# Reading an antibody interface on an EthD domain-containing protein

The starting design is an antibody Fv, modelled against an EthD domain-containing protein from Dothideomycetes. Its heavy-chain loops span a target helix and a nearby loop and strand, while its light chain meets the same helix and an earlier loop.

Target sequence: MPVIYTVLYPKGSVFDADYYANKHMPMALDLLPESLLGYKVYSFPDDAPFAIQCDTEFVSDEAFAGWKDGEVGKKLLEDLKKFSTEAPVIMRRTQLASST

Starting design: VH: EVKLHQSGAELVNPGASVKISCKAPGYNFDFAYMEWVKQRPGHGLEWIGEILPYNGDANYNEKFKDKATFTADTSSNTAYMQLSSLTSDDSAVYYCAKNWLFYWGQGTTVTVSS VL: DIELTQSPSSMYASLGERVTITCKASQDIGKILNWFQQKPGKSPKTLIYHASTLIDGVPSRFSGSGSGQDYSLIISSLEFEDMGIYYCLQFGDTPYTFGGGTKLELK

The two are predicted to dock like this:
């Protein structure tokens, strides 16, 4: 059953939102075709405590956990050098309710 | 404004080991590398290596792979570097730094007695 | 290893002068280069991120430029608090490496 991991980048010294949305996340999707099903990227107002939220959908928790051990996971982590001075906060998300 | 706090100065005997701590305040310790750097006159700044606290993966500069060992404790937001088999060449100021050398600790002076 | 050749190794300059420090990499490093300042007895302070991005709180008289192998740090009008040692750092490929430093002293 697919799972959602929410990625938050704190407001910090540098974040290149255009690179993240148009280069980093498309690269992640291309490099993880069997584990990453999709993503949604959101920005926040300048006075918010976070710069970016990305909701990532993985096929399983094991698929998410496994990316650290491969060259793909290392490449994605290294790419942070190009757009962010801040470390992400990553949280597994469980939907508790919906009005639809 | 991540502030890194390192353990205090060490005076140690040749052949001994020393363990330097680096505490990162805040929420995001896990998903950014902690870097370690050596500084001494005549040798400039040298990157020793890095550890990702989330999973313990470490990358060592080949020059230091038999000298330094990294660990991290995500429950206390603290990273450690152990230096072994100390010689006078190991006398230096050692820095921790986070997020690929963007945020720096205050430094820890290690003096290996002769 | 990627070698960073920093020039000059030291210099004297007067208040109000324009100062230029260069950093040449042994290979293309794709702007994955920072500049930082270190004052005596203090830890490094990052000034410029990714070759040209000025860090919040750093005076606007500092700027960075360059691409490929050739990078520069510029102080448009030197002030007393700018004395110290300046380093470039590449963090694109391991081992990460530093320039030899530029000691900036008051004339």
């Amino acid at each position: 059953m697919p799972v959602i991991y929410t990625v938050l980048y704190p407001k910090g010294s540098v974040f290149d939102a255009d690179y993240y949305a148009n280069k980093h996340m498309p690269m992640a999707l291309d490099l993880l075709p069997e584990s990453l099903l999709g993503y949604k990227v959101y920005s926040f107002p300048d006075d918010a405590p976070f710069a970016i939220q990305c909701d990532t959908e993985f096929v399983s928790d094991e698929a998410f956990a496994g990316w650290k051990d491969g060259e793909v996971g290392k490449k994605l982590l290294e790419d942070l050098k190009k757009f962010s001075t801040e470390a992400p906060v990553i949280m597994r998300r469980t939907q508790l309710a919906s009005s639809t | 404004e991540v502030k890194l706090h390192q353990s205090g100065a060490e005076l140690v005997n040749p052949g001994a080991s020393v363990k330097i701590s680096c505490k990162a305040p805040g929420y995001n310790f896990d998903f950014a590398y902690m870097e370690w750097v050596k500084q001494r006159p005549g040798h400039g700044l040298e990157w020793i290596g890095e550890i990702l606290p989330y999973n313990g993966d470490a990358n060592y500069n080949e020059k230091f792979k038999d000298k330094a060992t990294f660990t991290a404790d995500t429950s206390s937001n603290t990273a450690y570097m152990q230096l072994s088999s100390l010689t006078s060449d190991d006398s230096a100021v050692y820095y921790c730094a986070k997020n690929w050398l963007f945020y720096w600790g205050q430094g820890t002076t290690v003096t290996v007695s002769s | 290893d990627i070698e960073l050749t920093q020039s000059p190794s030291s210099m004297y300059a007067s208040l109000g002068e324009r100062v230029t420090i260069t950093c040449k990499a042994s290979q293309d490093i794709g702007k994955i280069l920072n500049w930082f300042q270190q004052k005596p007895g203090k830890s490094p302070k990052t000034l410029i991120y990714h070759a040209s991005t000025l860090i919040d709180g750093v005076p606007s008289r500092f700027s960075g430029s360059g691409s490929g192998q050739d990078y520069s740090l510029i102080i448009s009008s030197l002030e007393f608090e700018d004395m110290g040692i300046y380093y470039c750092l590449q963090f694109g490929d391991t081992p990460y490496t530093f320039g030899g430093g530029t000691k900036l002293e008051l004339k």

All structures and binding effects here are computed predictions, not laboratory findings. H: and L: mark the antibody's heavy and light chains, and residues without a prefix belong to the target. Numbering runs sequentially along each chain.

H:W100 lies against helix residues L77, E78, L80 and K81. That lysine also hydrogen-bonds to L:Y96 and the backbone of L:F91, and its own backbone bonds to L:Y49. In the following loop, H:N99 bonds to the T85 backbone and H:Y103 to E86. CDR-H1 covers A87 through I90.

Each mutant is built on and compared with the template, meaning the best design so far.

## H:F31S

Is predicted binding gained or reduced with H:F31S? Neither; it's about the same, and the template stays.

In CDR-H1, phenylalanine rests on P88 and I90. Serine gives up that nonpolar contact but hydrogen-bonds to the P88 backbone, and the two may roughly cancel.

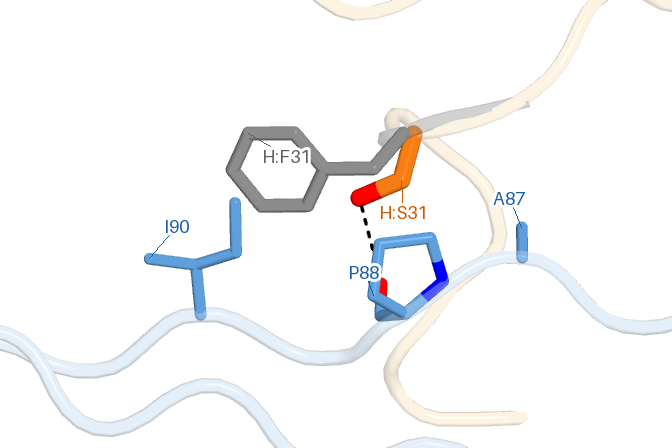
H:F31S beside A87, P88 and I90, with the old side chain gray, the new one orange and target residues blue. Here and below, any dashes link polar atoms that lie close in one sampled model; only those that persist from model to model count as bonds in the text.

## H:Y33L/H:F102L

Does H:Y33L/H:F102L undermine what the template already does well? No, it is predicted to build on it, and both mutations carry forward.

Leucine at H:33, in CDR-H1, keeps tyrosine's contact with L77. At H:102, in CDR-H3, leucine stays on T85 but no longer reaches S13. L:D56 now meets S13 and forms a backbone hydrogen bond, while L:Y49 leaves V14. Removing a bulky ring may let the S13 loop settle against the light chain, though neither mutation is tested alone.

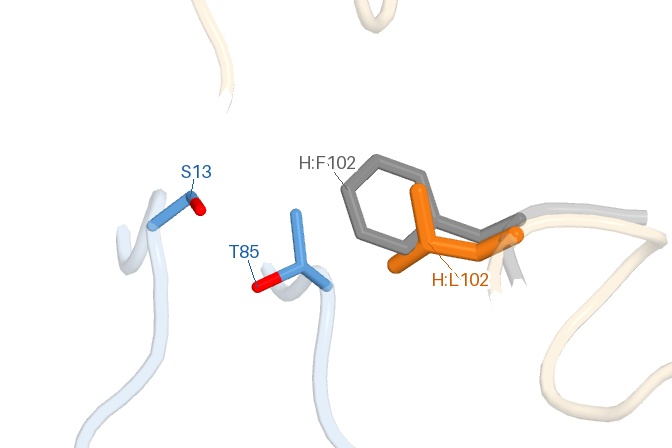
H:F102L with target residues S13 and T85.

## H:N28F/L:G92W

Does H:N28F/L:G92W improve binding, or is it a liability? The model calls it a liability, so it is dropped.

Phenylalanine in CDR-H1 reaches P10 and V89 but cannot make asparagine's hydrogen bond to the A87 backbone, and H:F31 slips off P88. Tryptophan in CDR-L3 only grazes K81, as glycine did. L:H50 gains contacts with K81 and K82, yet the added bulk apparently costs more than it returns.

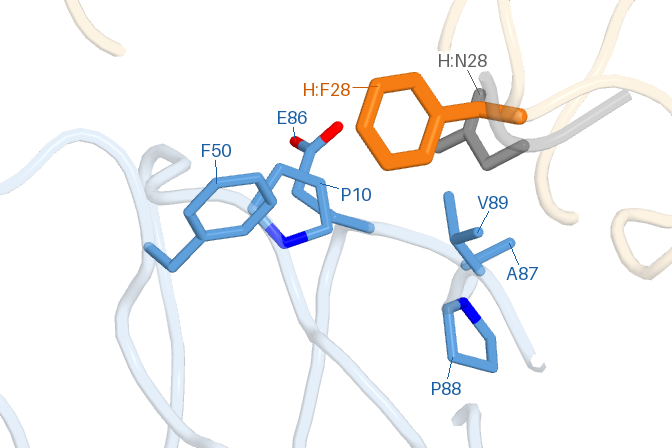
H:N28F among P10, F50 and E86 through V89.

## H:N28T/H:L33H/L:T53N

Suppose someone swapped in H:N28T/H:L33H/L:T53N. Would that be an upgrade? Yes, a predicted upgrade, and this becomes the template.

Threonine at H:28 also gives up the A87 hydrogen bond, but nestles against both P10 and A87. Histidine at H:33 touches L77 more lightly than leucine, and H:L52 draws away from L77 too. In CDR-L2, asparagine keeps threonine's contact with V14. A compact fit at H:28 may help, but the contacts don't single out a cause.

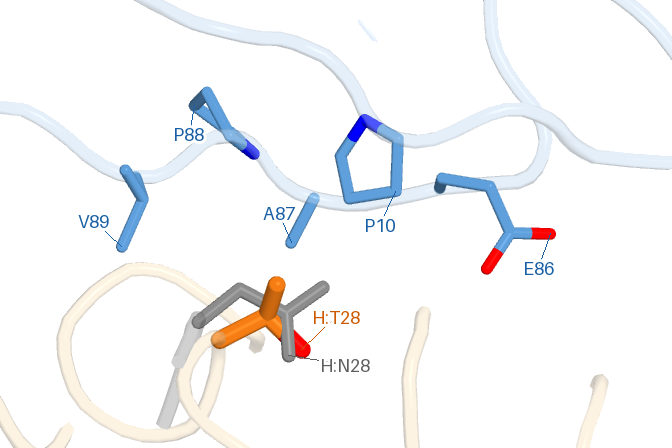
H:N28T beside P10 and E86 through V89.

## H:T28V/H:Y103N/L:I55Q

True or false: H:T28V/H:Y103N/L:I55Q strengthens binding. False; predicted binding gets much weaker, and the mutant is discarded.

The model cannot place this antibody reliably, so only the old contacts can guide us. Valine removes a hydroxyl beside P10 and A87, and glutamine replaces an isoleucine that skimmed S13 and T85. H:Y103 both lay against E86 and hydrogen-bonded to it, so shortening it to asparagine is a plausible, unproven cause.

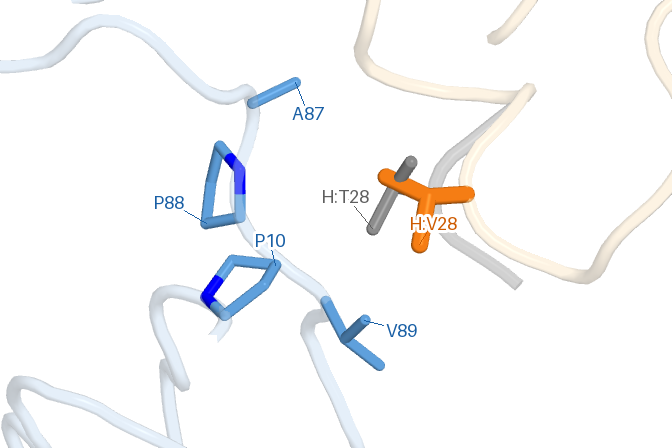
H:T28V with P10, A87, P88 and V89.

## H:N99G/H:W100M/L:F91W

Is binding gained or reduced with H:N99G/H:W100M/L:F91W? Sharply reduced, in the prediction, so the template stands.

No dependable bound arrangement emerges. Glycine removes the side chain that bonded to the T85 backbone. Methionine replaces the broad ring lying across E78, L80 and K81, and tryptophan enlarges the CDR-L3 residue beside K81. Any of these could disturb the middle of the interface.

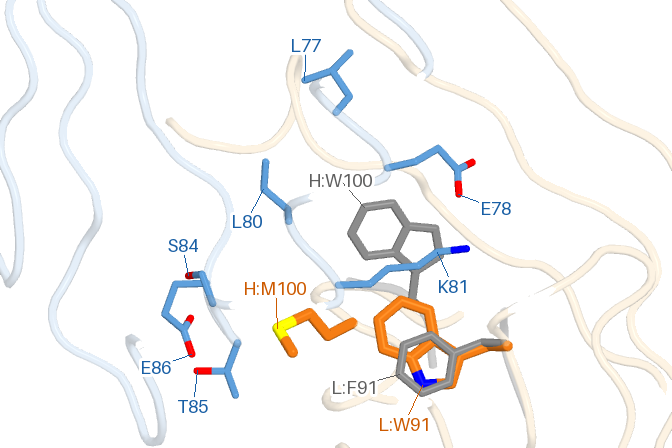
H:W100M and L:F91W laid onto the template's pose, with L77, E78, L80, K81 and S84 through E86.

## H:A32M/H:L102H/L:H50N

Does H:A32M/H:L102H/L:H50N undermine what the template does well? Yes, it weakens predicted binding and is set aside.

Methionine presses on A87, which alanine only brushed. Histidine keeps leucine's contact with T85, asparagine in CDR-L2 bonds to the K81 backbone, and H:H33 and H:L52 close on L77. However, H:Y27 loses F50, H:T28 loses P10 and H:F31 loses P88. The longer H:32 side chain may be pushing CDR-H1 out of place.

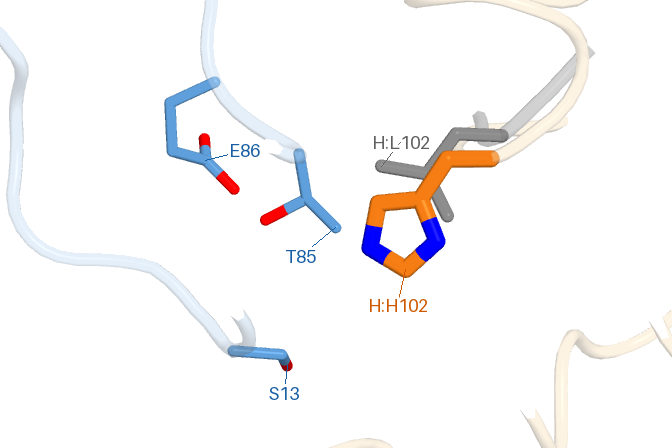
H:L102H near S13, T85 and E86.

## L:D56E

Does L:D56E improve binding, or is it a liability? Neither; it's computed to be about neutral, and aspartate stays.

This CDR-L2 position keeps its backbone hydrogen bond to S13, which probably explains why a longer acid is tolerated. Its close packing with S13 fades, while L:H50 picks up a bond to the K81 backbone.

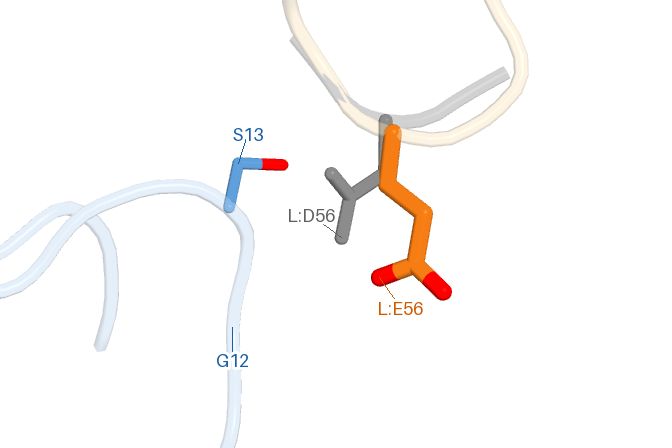
L:D56E beside G12 and S13.

## H:L102Y/L:D56S

Would swapping in H:L102Y/L:D56S be an upgrade? No, the model sees a large downgrade, and neither mutation is kept.

Tyrosine still meets T85 and serine still meets S13, but the L:56 backbone hydrogen bond disappears. H:T28 also leaves A87, although H:L52 regains L77. That bond was absent with phenylalanine at H:102 too, suggesting that a large ring there interferes. Serine could also be responsible.

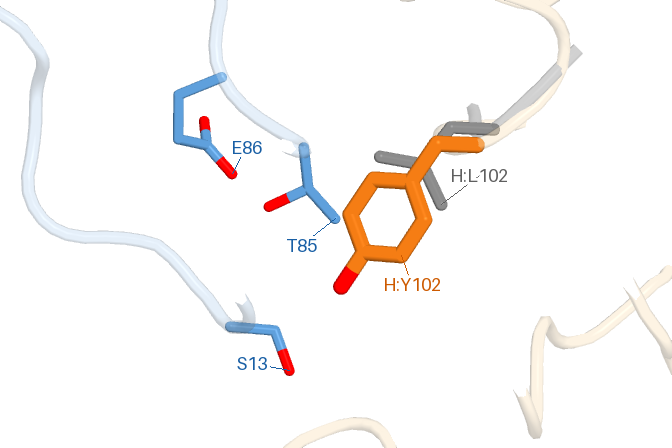
H:L102Y with S13, T85 and E86.

## H:Y54W

True or false: H:Y54W strengthens binding. False; predicted binding is essentially unchanged, so tyrosine remains.

In CDR-H2, tyrosine leans on K68. Tryptophan keeps that contact and spreads onto F64, W67 and L77. The contacts don't explain why this brings no gain, a reminder that covering more surface need not improve a design.

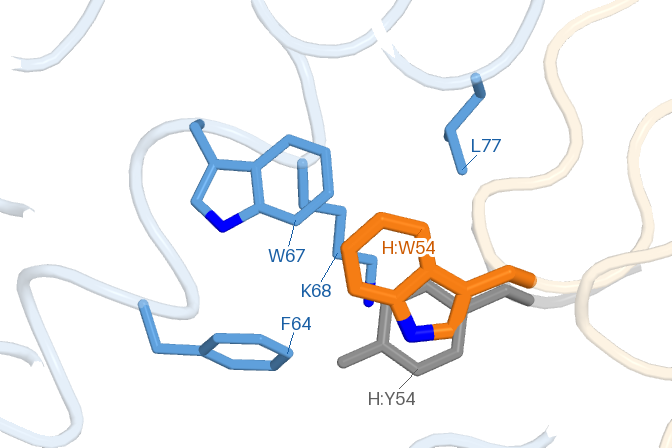
H:Y54W among F64, W67, K68 and L77.

## H:L52V

Is predicted binding gained or reduced with H:L52V? Gained, and valine joins the template.

Both leucine and valine at this CDR-H2 position make only glancing contact with L77. What changes is the neighborhood: H:F31 and H:H33 now sit against L77. The shorter side chain probably gives them room to close around that hydrophobic residue. This time, the credit belongs to one mutation.

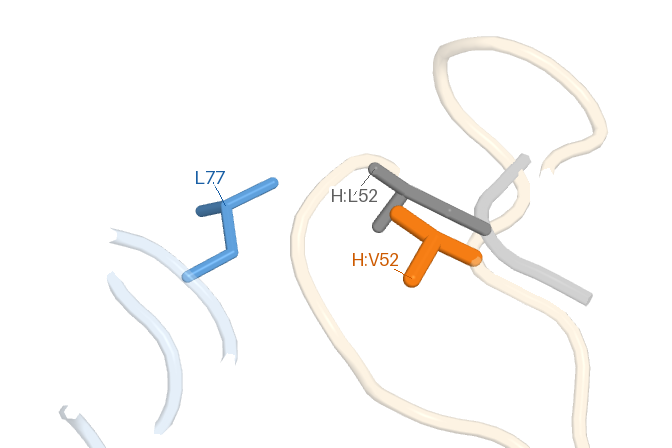
H:L52V beside L77.

## L:I32L

Does L:I32L undermine what the template does well? No, it keeps pace in the prediction, though it isn't adopted.

Leucine in CDR-L1 rests against K81 and K82, which isoleucine hardly reached. Lysine's carbon chain can accept nonpolar contact, but K81 already has several partners, so another may add little.

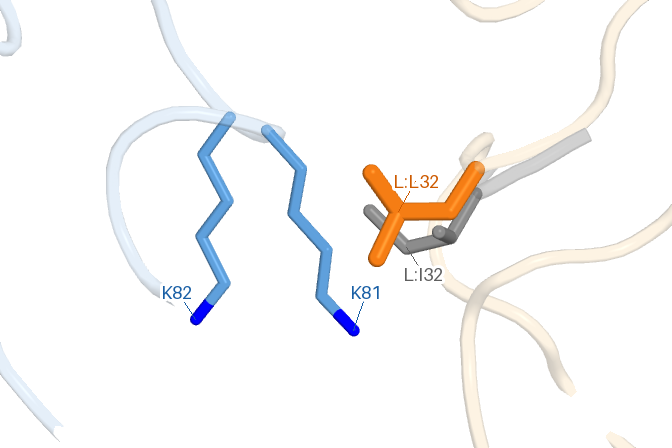
L:I32L next to K81 and K82.

## H:N99M/L:H50Y/L:Y96W

Does H:N99M/L:H50Y/L:Y96W improve binding, or is it a liability? It's a severe predicted liability and goes no further.

The model finds no trustworthy placement. Methionine cannot reproduce asparagine's hydrogen bond to the T85 backbone, and tryptophan lacks the hydroxyl that L:Y96 offered K81. Tyrosine adds bulk where L:H50 skimmed K81 and K82. Both mutants replacing H:N99 fare very poorly, which suggests its bond matters, though both also alter partners of K81.

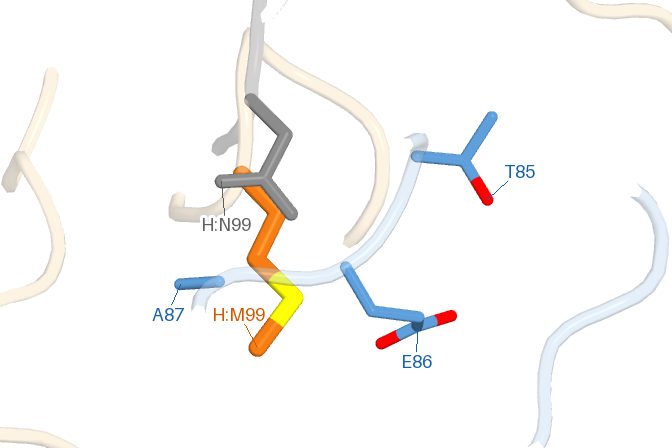
H:N99M beside T85, E86 and A87.

## H:Y54F/H:G56D/L:I55E

Suppose someone introduced H:Y54F/H:G56D/L:I55E. Would that be an upgrade? No, a predicted downgrade, so the template holds.

Phenylalanine keeps K68 and adds F64, while H:56 has no lasting target contact as either glycine or aspartate. Glutamate at L:55 trades isoleucine's packing on S13 for a hydrogen bond. H:N55 settles on K68, H:D57 forms a salt bridge with K74, and L:Y49 regains V14.

Against those gains, H:F31 loses L77 and L:D56 loosens from S13. Replacing a flexible glycine may reshape CDR-H2, and the two new charges may be costly to draw out of water.

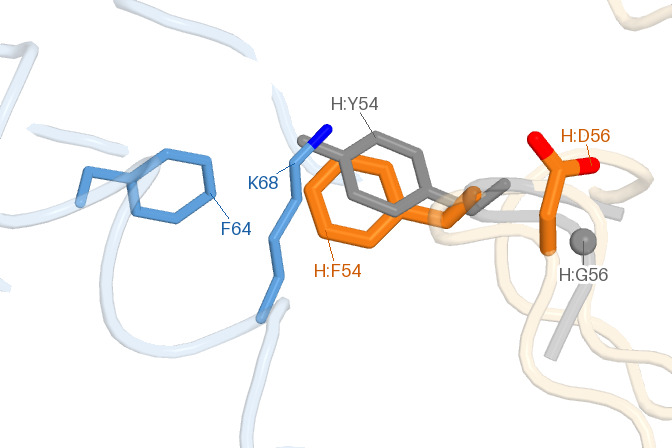
H:Y54F and H:G56D with F64 and K68.

## H:Y27L

True or false: H:Y27L strengthens binding. False; the computed result is about level, and tyrosine is retained.

In CDR-H1, tyrosine covers P10, F50 and V89, whereas leucine just brushes V89. Losing so much contact at so little cost suggests that this hydrophobic edge contributes modestly.

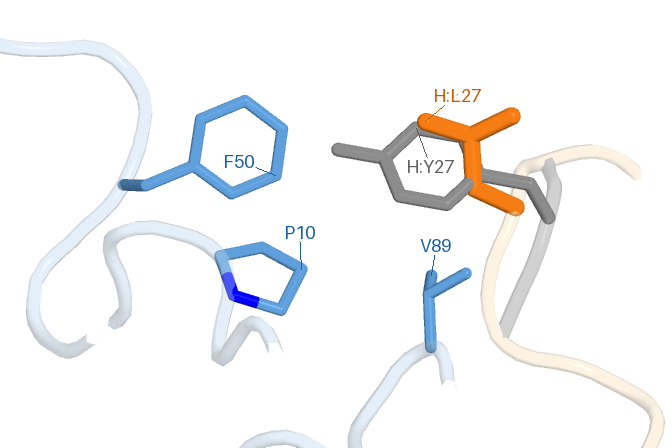
H:Y27L near P10, F50 and V89.

## L:Y49I/L:N53L

Is predicted binding gained or reduced with L:Y49I/L:N53L? Reduced, and the pair is left out.

The framework residue L:Y49 lies on T85 and hydrogen-bonds to the K81 backbone. Isoleucine does neither and meets V14 instead, which leucine at L:53 also touches, as asparagine did. L:H50 gains a bond to the K81 backbone, but apparently cannot replace tyrosine's combination of ring and hydroxyl.

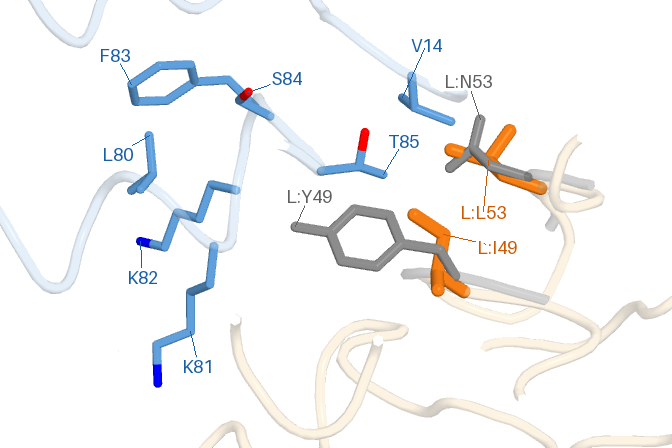
L:Y49I and L:N53L with V14 and L80 through T85.

## What this target wants

The best design carries H:N28T/H:Y33H/H:L52V/H:F102L/L:T53N relative to the start. It is predicted to bind far better, with a confidently modelled interface.

Final design: VH: EVKLHQSGAELVNPGASVKISCKAPGYTFDFAHMEWVKQRPGHGLEWIGEIVPYNGDANYNEKFKDKATFTADTSSNTAYMQLSSLTSDDSAVYYCAKNWLLYWGQGTTVTVSS VL: DIELTQSPSSMYASLGERVTITCKASQDIGKILNWFQQKPGKSPKTLIYHASNLIDGVPSRFSGSGSGQDYSLIISSLEFEDMGIYYCLQFGDTPYTFGGGTKLELK

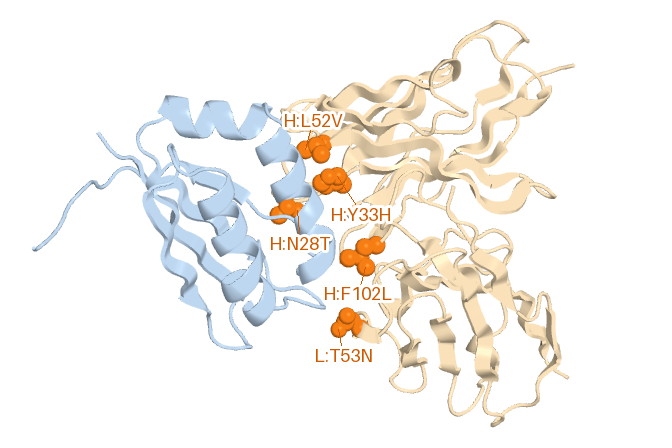
The final complex, with the target pale blue, the antibody pale orange and side chains that differ from the start shown as orange spheres.

The predictions favor keeping an aromatic surround for K81: H:W100 across the helix, L:F91 alongside, and the hydroxyls of L:Y49 and L:Y96. They also favor hydrogen-bonding side chains at H:N99 and H:Y103, facing T85 and E86. These positions appear to carry the interface, although they were only changed in combinations.

Around that core, the model prefers compact residues. Valine at H:52, with H:F31 and H:H33 against L77, is the one isolated gain. The best design also has a small polar threonine at H:28, leucine at H:102 and an acid at L:56, whose backbone bonds to S13. Single changes at H:27, H:31, H:54, L:32 and L:56 make little predicted difference.

The predictions argue against bulky side chains at H:28 and H:32, rings at H:102, added acids at H:56 and L:55, and stripping hydrogen-bonding groups from the core, with the caveat that each came with other mutations. They favor a close fit around L77 through E86 over simply adding contacts.